# Fitting a helical minibinder to a hydrophobic patch ringed by charges

This site on a stress-response A/B barrel domain-containing protein from Lentisphaera poses a problem of mixed chemistry. Methionine, leucine, isoleucine and proline offer a nonpolar surface, but lysines, carboxylates and a histidine lie around it. A binder has to cover the greasy part while leaving the polar groups either water or a suitable partner.

Target: MKKLLFLCVVLLFVSCQSNRQPDPRIVHVVLTWLNEPTNEKHRNMVIKASEEFLKIPGVLDVGVGIPLMSDRDIVDDSFDVGIFLTFKTEEDLQAYIDHPDHQATVKLILKPLVKKIKVYDIVDL

Starting binder, 64 residues: NPTPEELAVFEVEIEAHLTRALADDENVDEILRETTALMDEMADVNFEVMIRVTKRVGRKAAAQ

A model of the two together, with the target as the first chain:
């Protein structure tokens, strides 16, 4: 009697945990063009500074890299550093945008080194 | 490789520069070009200092 009741309670807890719904995600994609594309020091600084965005509250993931070069005309591989960040909610993205670490990094590190950016915000349904 | 003392002097100089650069809305592009020149002269080990000081300057400005 007691062992059966304990097992039922344990199974109910496990079932409740396994029924979590996946949350929608926001994917924030940033493509950057360097002022000096052949300057590896500048490239490395942009990469290292962008990796630090993972430390900002609400940032779930950060990926930073270089273009995968392609012969296909539809592929825009002209950027120098690509960055993506993921968030649980649009509010978390906005908090990242407004965070003093992000704003200072953009103004004092990225803007001196980058001549152009393109940004894409995607709701992963 | 810079010594701990050289890094401490560099950190003071960069913080003063970045504090001015963050506050200046009229000459930001000129100041940021000066910041680029400083990055060009630093060893790669000093990138951690640059990032750390940038965050500190940004947090101080936000707290005011």
């Amino acid at each position: 009697m007691k062992k059966l009741l304990f097992l039922c309670v344990v199974l109910l807890f496990v079932s409740c945990q396994s029924n979590r719904q996946p949350d929608p995600r926001i994917v924030h994609v940033v493509l950057t063009w360097l002022n000096e594309p052949t300057n590896e020091k500048h490239r490395n600084m942009v990469i290292k500074a962008s990796e630090e965005f993972l430390k900002i509250p609400g940032v779930l993931d950060v990926g930073v890299g270089i273009p995968l070069m392609s012969d296909r005309d539809i592929v825009d591989d002209s950027f120098d550093v690509g960055i993506f960040l993921t968030f649980k909610t649009e509010e978390d993205l906005q908090a990242y945008i407004d965070h003093p670490d992000h704003q200072a990094t953009v103004k004092l590190i990225l803007k001196p080194l980058v001549k152009k950016i393109k940004v894409y915000d995607i709701v992963d349904l | 490789n810079p010594t701990p003392e050289e890094l401490a002097v560099f950190e003071v100089e960069i913080e003063a520069h970045l504090t001015r650069a963050l506050a200046d809305d009229e000459n930001v592009d000129e100041i940021l070009r000066e910041t680029t020149a400083l990055m060009d002269e630093m060893a790669d080990v000093n990138f951690e200092v640059m990032i750390r000081v940038t965050k500190r300057v940004g947090r101080k400005a936000a707290a005011q």

All structures and changes in binding described here come from computation, not measurement. Each candidate is made from, and compared with, the parent sequence, meaning the best design so far.

## 1. T36S

If T36S is applied to the binder, binding is predicted to go down. In binder helix 2, T36 hydrogen bonds to the backbone of target P112, whereas serine bonds to target H42 instead. Threonine's methyl group may help orient the hydroxyl. Binder K55 also stops packing against target E52, so the cost need not be purely local.

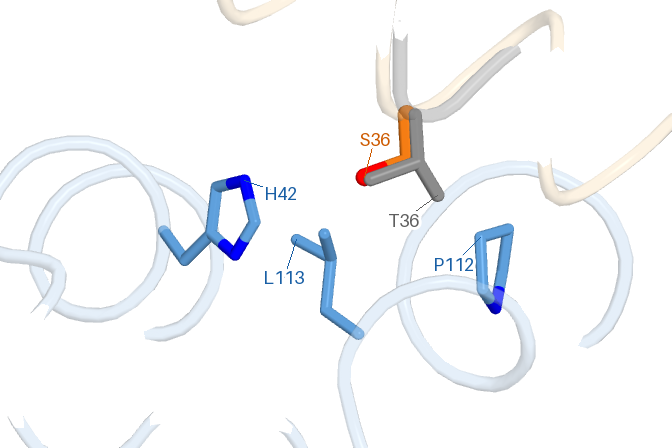
T36S beside target H42, P112 and L113, with the old side chain gray, the new one orange and target residues blue. Only one of the repeated predictions is pictured each time, with dashes for its possible hydrogen bonds; the description keeps to bonds found in a majority of the models.

## 2. L22N/I51N

Relative to the parent sequence, L22N/I51N weakens the modelled association. In binder helix 3, I51 lies against target M45, K48, A49 and E52, while asparagine reaches only E52, adding a hydrogen bond. In helix 1, N22 keeps the backbone bond to target K107 but no longer packs against it. Lost nonpolar coverage is a likely cause, though neither mutation is tested alone.

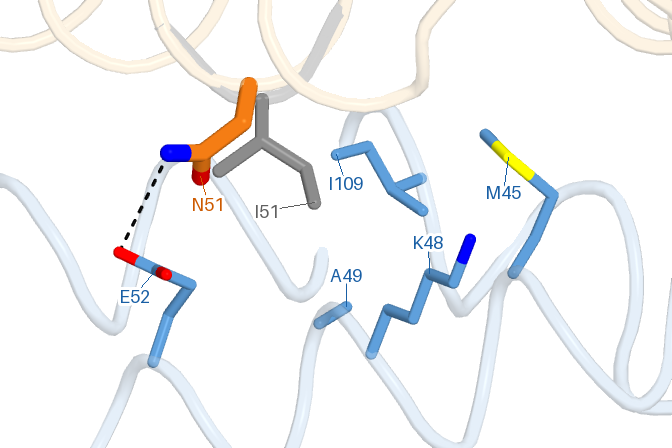
I51N among target M45, K48, A49, E52 and I109.

## 3. D40N

Versus the parent sequence, the D40N variant is predicted to be a far weaker binder. In helix 2, D40 rests against target H42, hydrogen bonds to it and makes a backbone hydrogen bond with target K41. Asparagine keeps only the H42 bond, and binder T36 and L32 lose their links to target P112 and K111, respectively. In this parent, those losses seem to outweigh any relief from removing a negative charge near target E36.

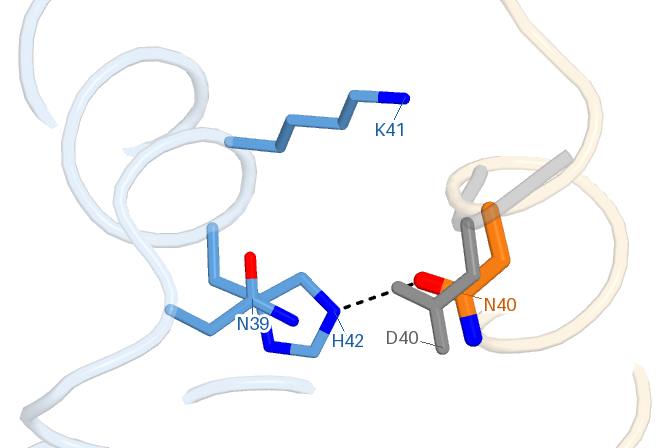
D40N with target N39, K41 and H42.

## 4. L18H/D40S

With L18H/D40S, the binder's computed hold loosens sharply. In the parent, binder L18 touches target L108 and binder D40 engages target K41 and H42. The variant cannot be placed reliably, so its contacts are unknown. Histidine may be too polar for its leucine neighbor and serine too short to replace aspartate.

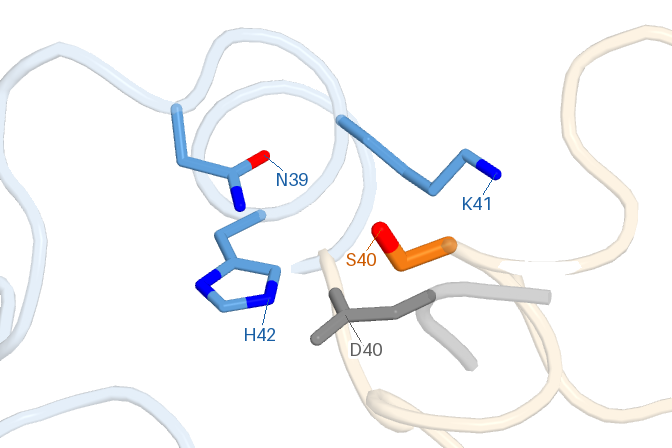
D40S laid onto the parent's pose, near target N39, K41 and H42.

## 5. M39L/D40Q

Engagement of the target by the M39L/D40Q variant is expected to wane greatly. Binder M39 spans target M45 and L113, but the branched leucine meets I109 instead. Glutamine keeps a hydrogen bond to target H42 and packs against H42 and M45. However, binder positions 40 and 42 both lose their backbone bonds with target K41, and a new salt bridge from binder D44 to that lysine apparently does not compensate.

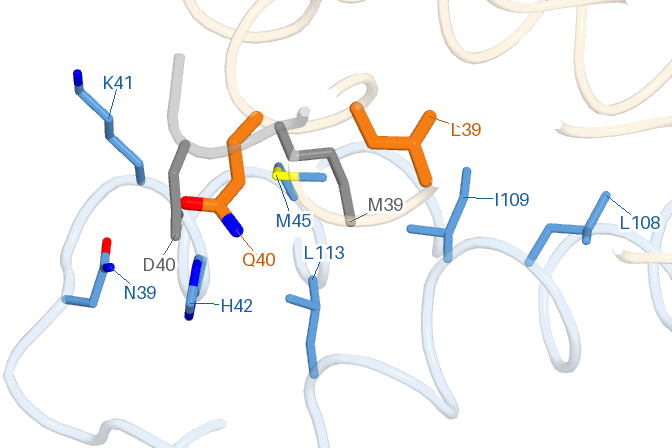
M39L and D40Q with target residues including K41, H42, M45, I109 and L113.

## 6. A16P

Predicted affinity after A16P is about unchanged, and the parent stays. Neither residue at this helix 1 position makes steady target contact. Elsewhere, binder M39 and V45 gain contacts with target K41, while links to target K107, K111 and P112 drop out. These shifts may offset one another, although proline usually strains a helix.

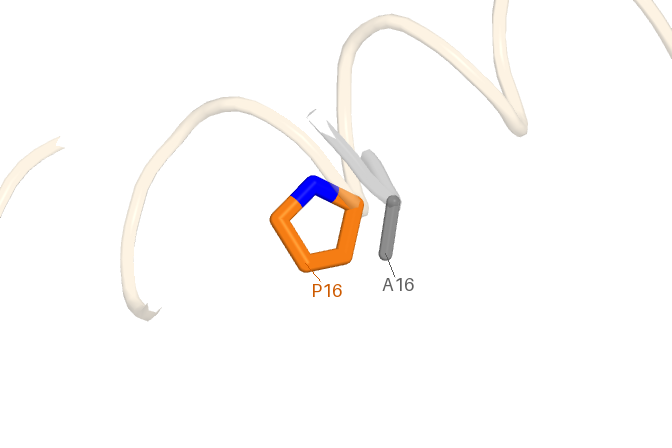
A16P, with no target residue close enough to draw.

## 7. D29E/G58I

If the binder takes D29E/G58I, predicted binding falls steeply. Binder D29 has no steady target partner, and G58 in helix 3 only grazes target P100 and A104. Isoleucine might not fit where glycine allows a close approach, but the variant has no dependable pose and D29E could also contribute.

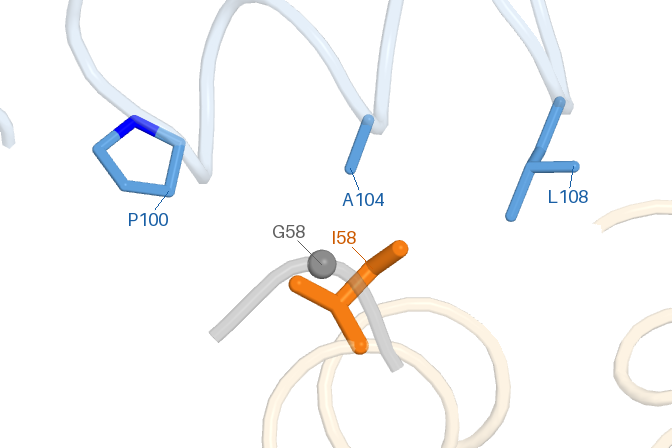
G58I near target P100, A104 and L108.

## 8. L22V/K55E

Relative to the parent sequence, L22V/K55E leaves the modelled association much the same and is not carried forward. The charge reversal trades a salt bridge with target E52 for one with the target's own K55, but puts glutamate near target D101. Either charge thus meets both attraction and repulsion, which may explain the tie. Valine still touches target L108 while giving up the K107 contacts.

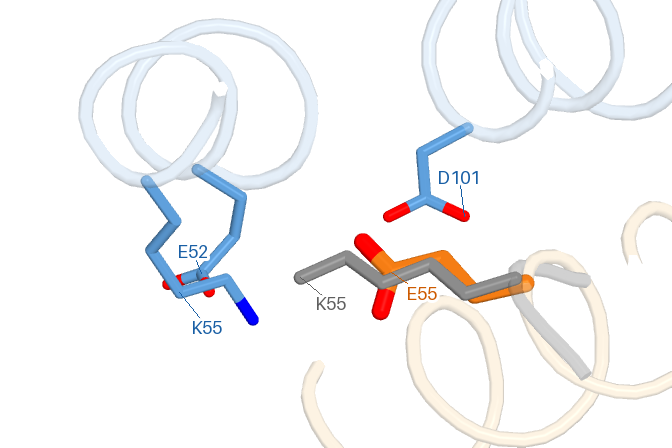
Binder K55E among target E52, K55 and D101.

## 9. A21Q/M39L

Versus the parent sequence, A21Q/M39L is expected to bind much more weakly. Binder A21 only skims target K107 and L108, while binder M39 sits against target M45 and L113. No trustworthy pose emerges for the variant. Both candidates containing M39L fare badly, hinting that flexible methionine fits better, but each carries a second mutation.

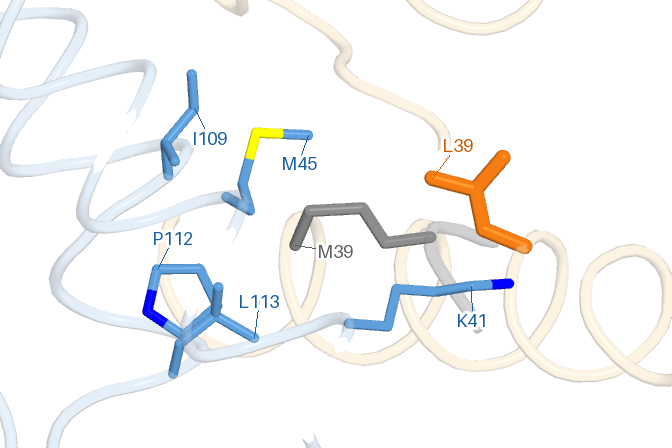
M39L laid onto the parent's pose, with target K41, M45, I109, P112 and L113.

## 10. L22F/R59F

With L22F/R59F, the predicted hold on the target loosens. Binder F22 keeps leucine's contacts and adds target A104. In helix 3, however, R59 gives up its salt bridge with target D101 for a ring that hardly reaches target P100. The lost charge pair is the more obvious suspect, though the two effects are not separated.

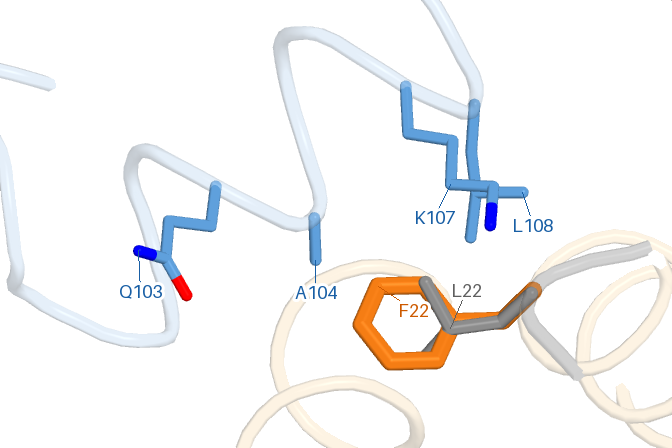
L22F beside target Q103, A104, K107 and L108.

## 11. L18I

Modelled engagement by the L18I variant drops sharply. Leucine packs against target L108, whereas isoleucine only brushes it. The hydrogen bonds from binder L22 to target K107 and from binder T36 to target P112 also disappear. The two side chains are isomers, so shape probably matters here: branching nearer the backbone may spoil how helix 1 sits.

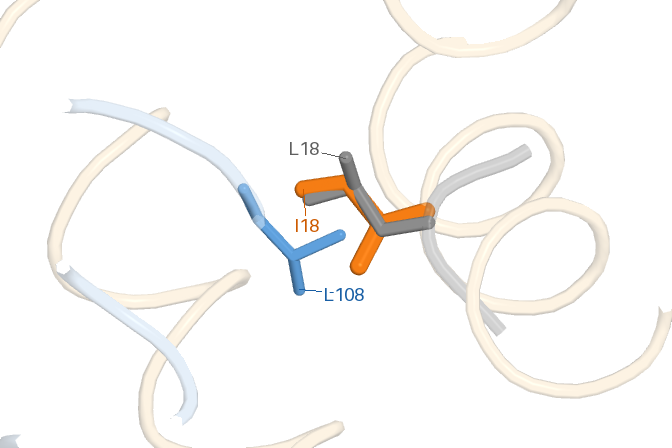
L18I next to target L108.

## 12. L38K/V45S

Predicted affinity after L38K/V45S improves, and this candidate becomes the parent sequence. Neither binder position, 38 in helix 2 or 45 in helix 3, contacts the target steadily before or after, so contacts do not explain the gain. Polar side chains may simply suit these spots better if they face water.

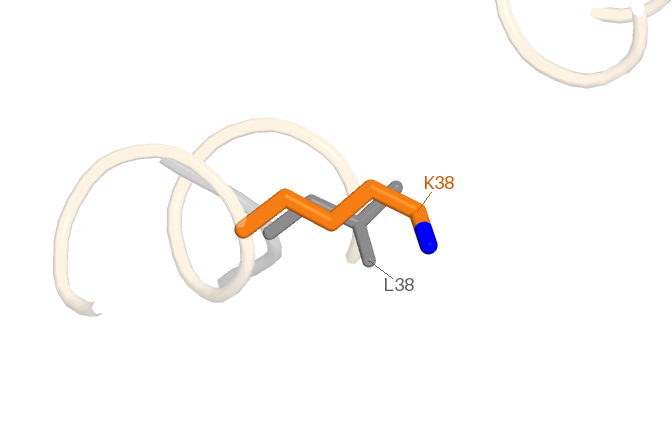
L38K, with no target residue near enough to be shown.

## 13. D40N

If D40N is applied to the new parent, predicted binding stays roughly flat, and aspartate is retained. Here D40 hydrogen bonds to target N39 and H42 and has the backbone bond with target K41. Asparagine loses the N39 bond and the packing on H42 but keeps the other two bonds. Survival of the K41 bond may be why a mutation so costly in candidate 3 is tolerated in this background.

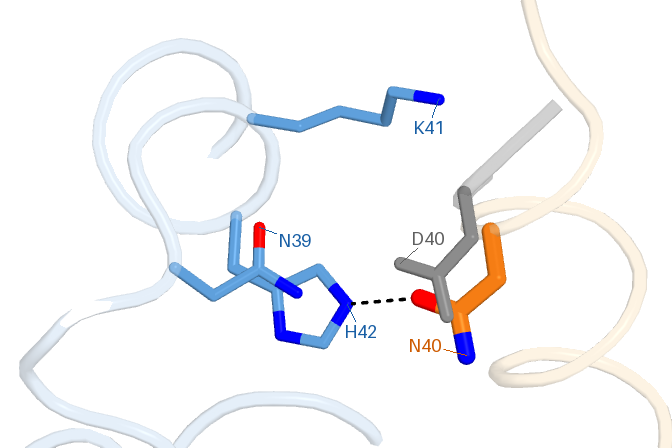
D40N beside target N39, K41 and H42.

## 14. A21G/L22Y

Relative to the parent sequence, A21G/L22Y greatly weakens the computed association. Both original residues face target K107 and L108, with binder L22 making the firmer contact. The variant's placement is too uncertain to read. Glycine could destabilize helix 1, and tyrosine could be awkwardly large at its end.

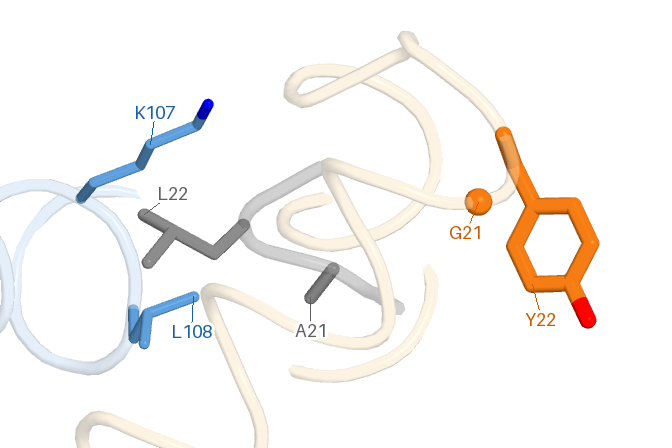
A21G and L22Y laid onto the parent's pose, near target K107 and L108.

## 15. K55I/A62D

Versus the parent sequence, K55I/A62D is by prediction a far poorer binder, and it has no reliable pose. Isoleucine cannot reproduce the salt bridge from binder K55 to target E52. Aspartate puts a charge where binder A62 meets target P100, next in sequence to the acidic D101. Either change could disfavor helix 3 along this edge.

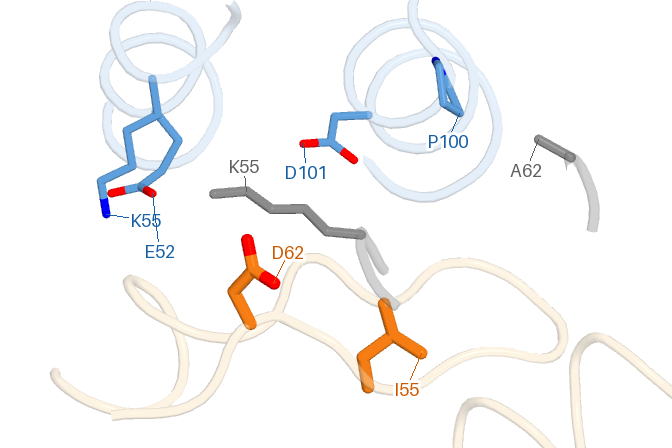
K55I and A62D laid onto the parent's pose, with target E52, K55, P100 and D101.

## 16. M39D

With M39D, the modelled hold slackens drastically. In this parent, binder M39 nestles against target M45, I109 and L113. Aspartate yields no credible arrangement of the complex. The likely reason is that a short carboxylate fills little of that space and must shed water without finding a polar partner.

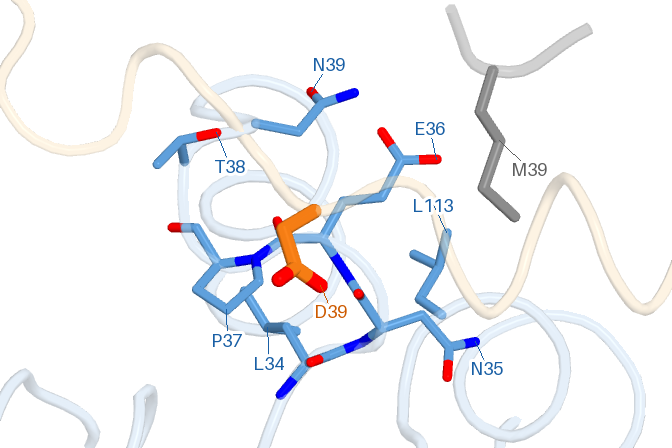
M39D laid onto the parent's pose, with target L34 through N39 and L113.

## 17. L32F

Engagement by the L32F variant is predicted to intensify, and it becomes the parent sequence. Leucine and phenylalanine in helix 2 both lie against target K111 and P112, but the broad ring may cover the lysine's carbon chain and the proline more fully. Binder F47 also shifts from target K41 and N44 toward I109, and binder M50 leaves target M45, so wider repacking may contribute.

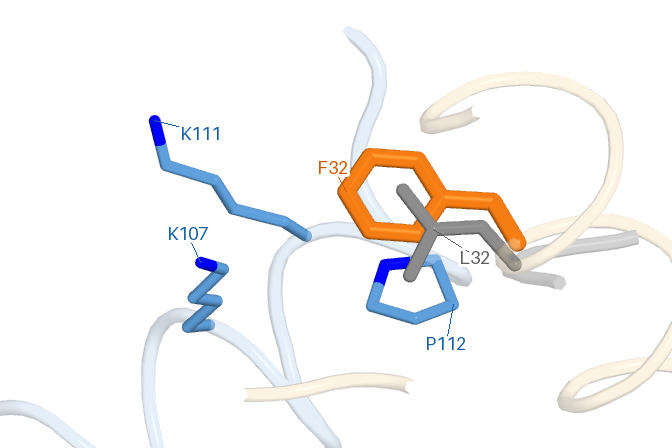
L32F with target K107, K111 and P112.

## 18. L22Y/D40E

Computed affinity after L22Y/D40E is greatly reduced. Tyrosine adds packing against target A104 and K107. Glutamate keeps aspartate's bonds and adds one to target N39, but brings its charge close to target E36. Binder F47 moves back to target K41 and N44, leaving K48 and I109. Repulsion or a poorer overall fit may outweigh the added contacts.

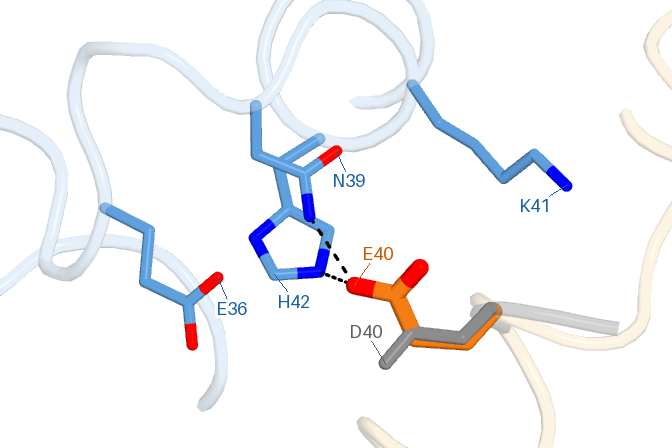
D40E among target E36, N39, K41 and H42.

## What this target wants from a binder

The best design carries L32F/L38K/V45S and is predicted to bind far better than the start.

Final binder: NPTPEELAVFEVEIEAHLTRALADDENVDEIFRETTAKMDEMADSNFEVMIRVTKRVGRKAAAQ

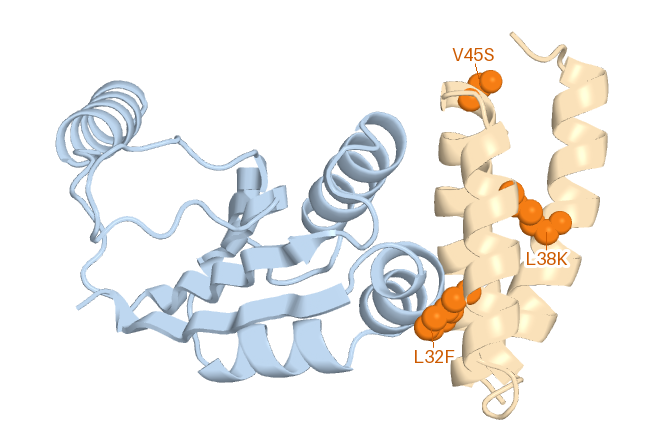
The final complex, with the target pale blue, the binder pale orange and the side chains changed by L32F/L38K/V45S as orange spheres.

The predictions favor a nonpolar center of well-matched shape: binder leucine 18 on target L108, methionine 39 on target M45, I109 and L113, and phenylalanine 32 over target K111 and P112. Binder L22, F47, I51 and T54 complete this surface, though none is tested alone.

Around it, they favor binder T36 bonding to the backbone of target P112, and binder D40 engaging target K41 and H42, with asparagine tolerated there in only one of two backgrounds. Binder D25, K55 and R59 pair with target K107, E52 and D101, respectively, and glutamate at binder position 55 is tolerated alongside L22V. Away from the contacts, the polar pair K38/S45 is favored in the binder.

The predictions argue most directly against aspartate at binder position 39, isoleucine at 18 and serine at 36. Paired mutations also suggest caution with aromatics at 22, asparagine at 51, bulk at 58, longer side chains at 40 and removal of the helix 3 salt bridges.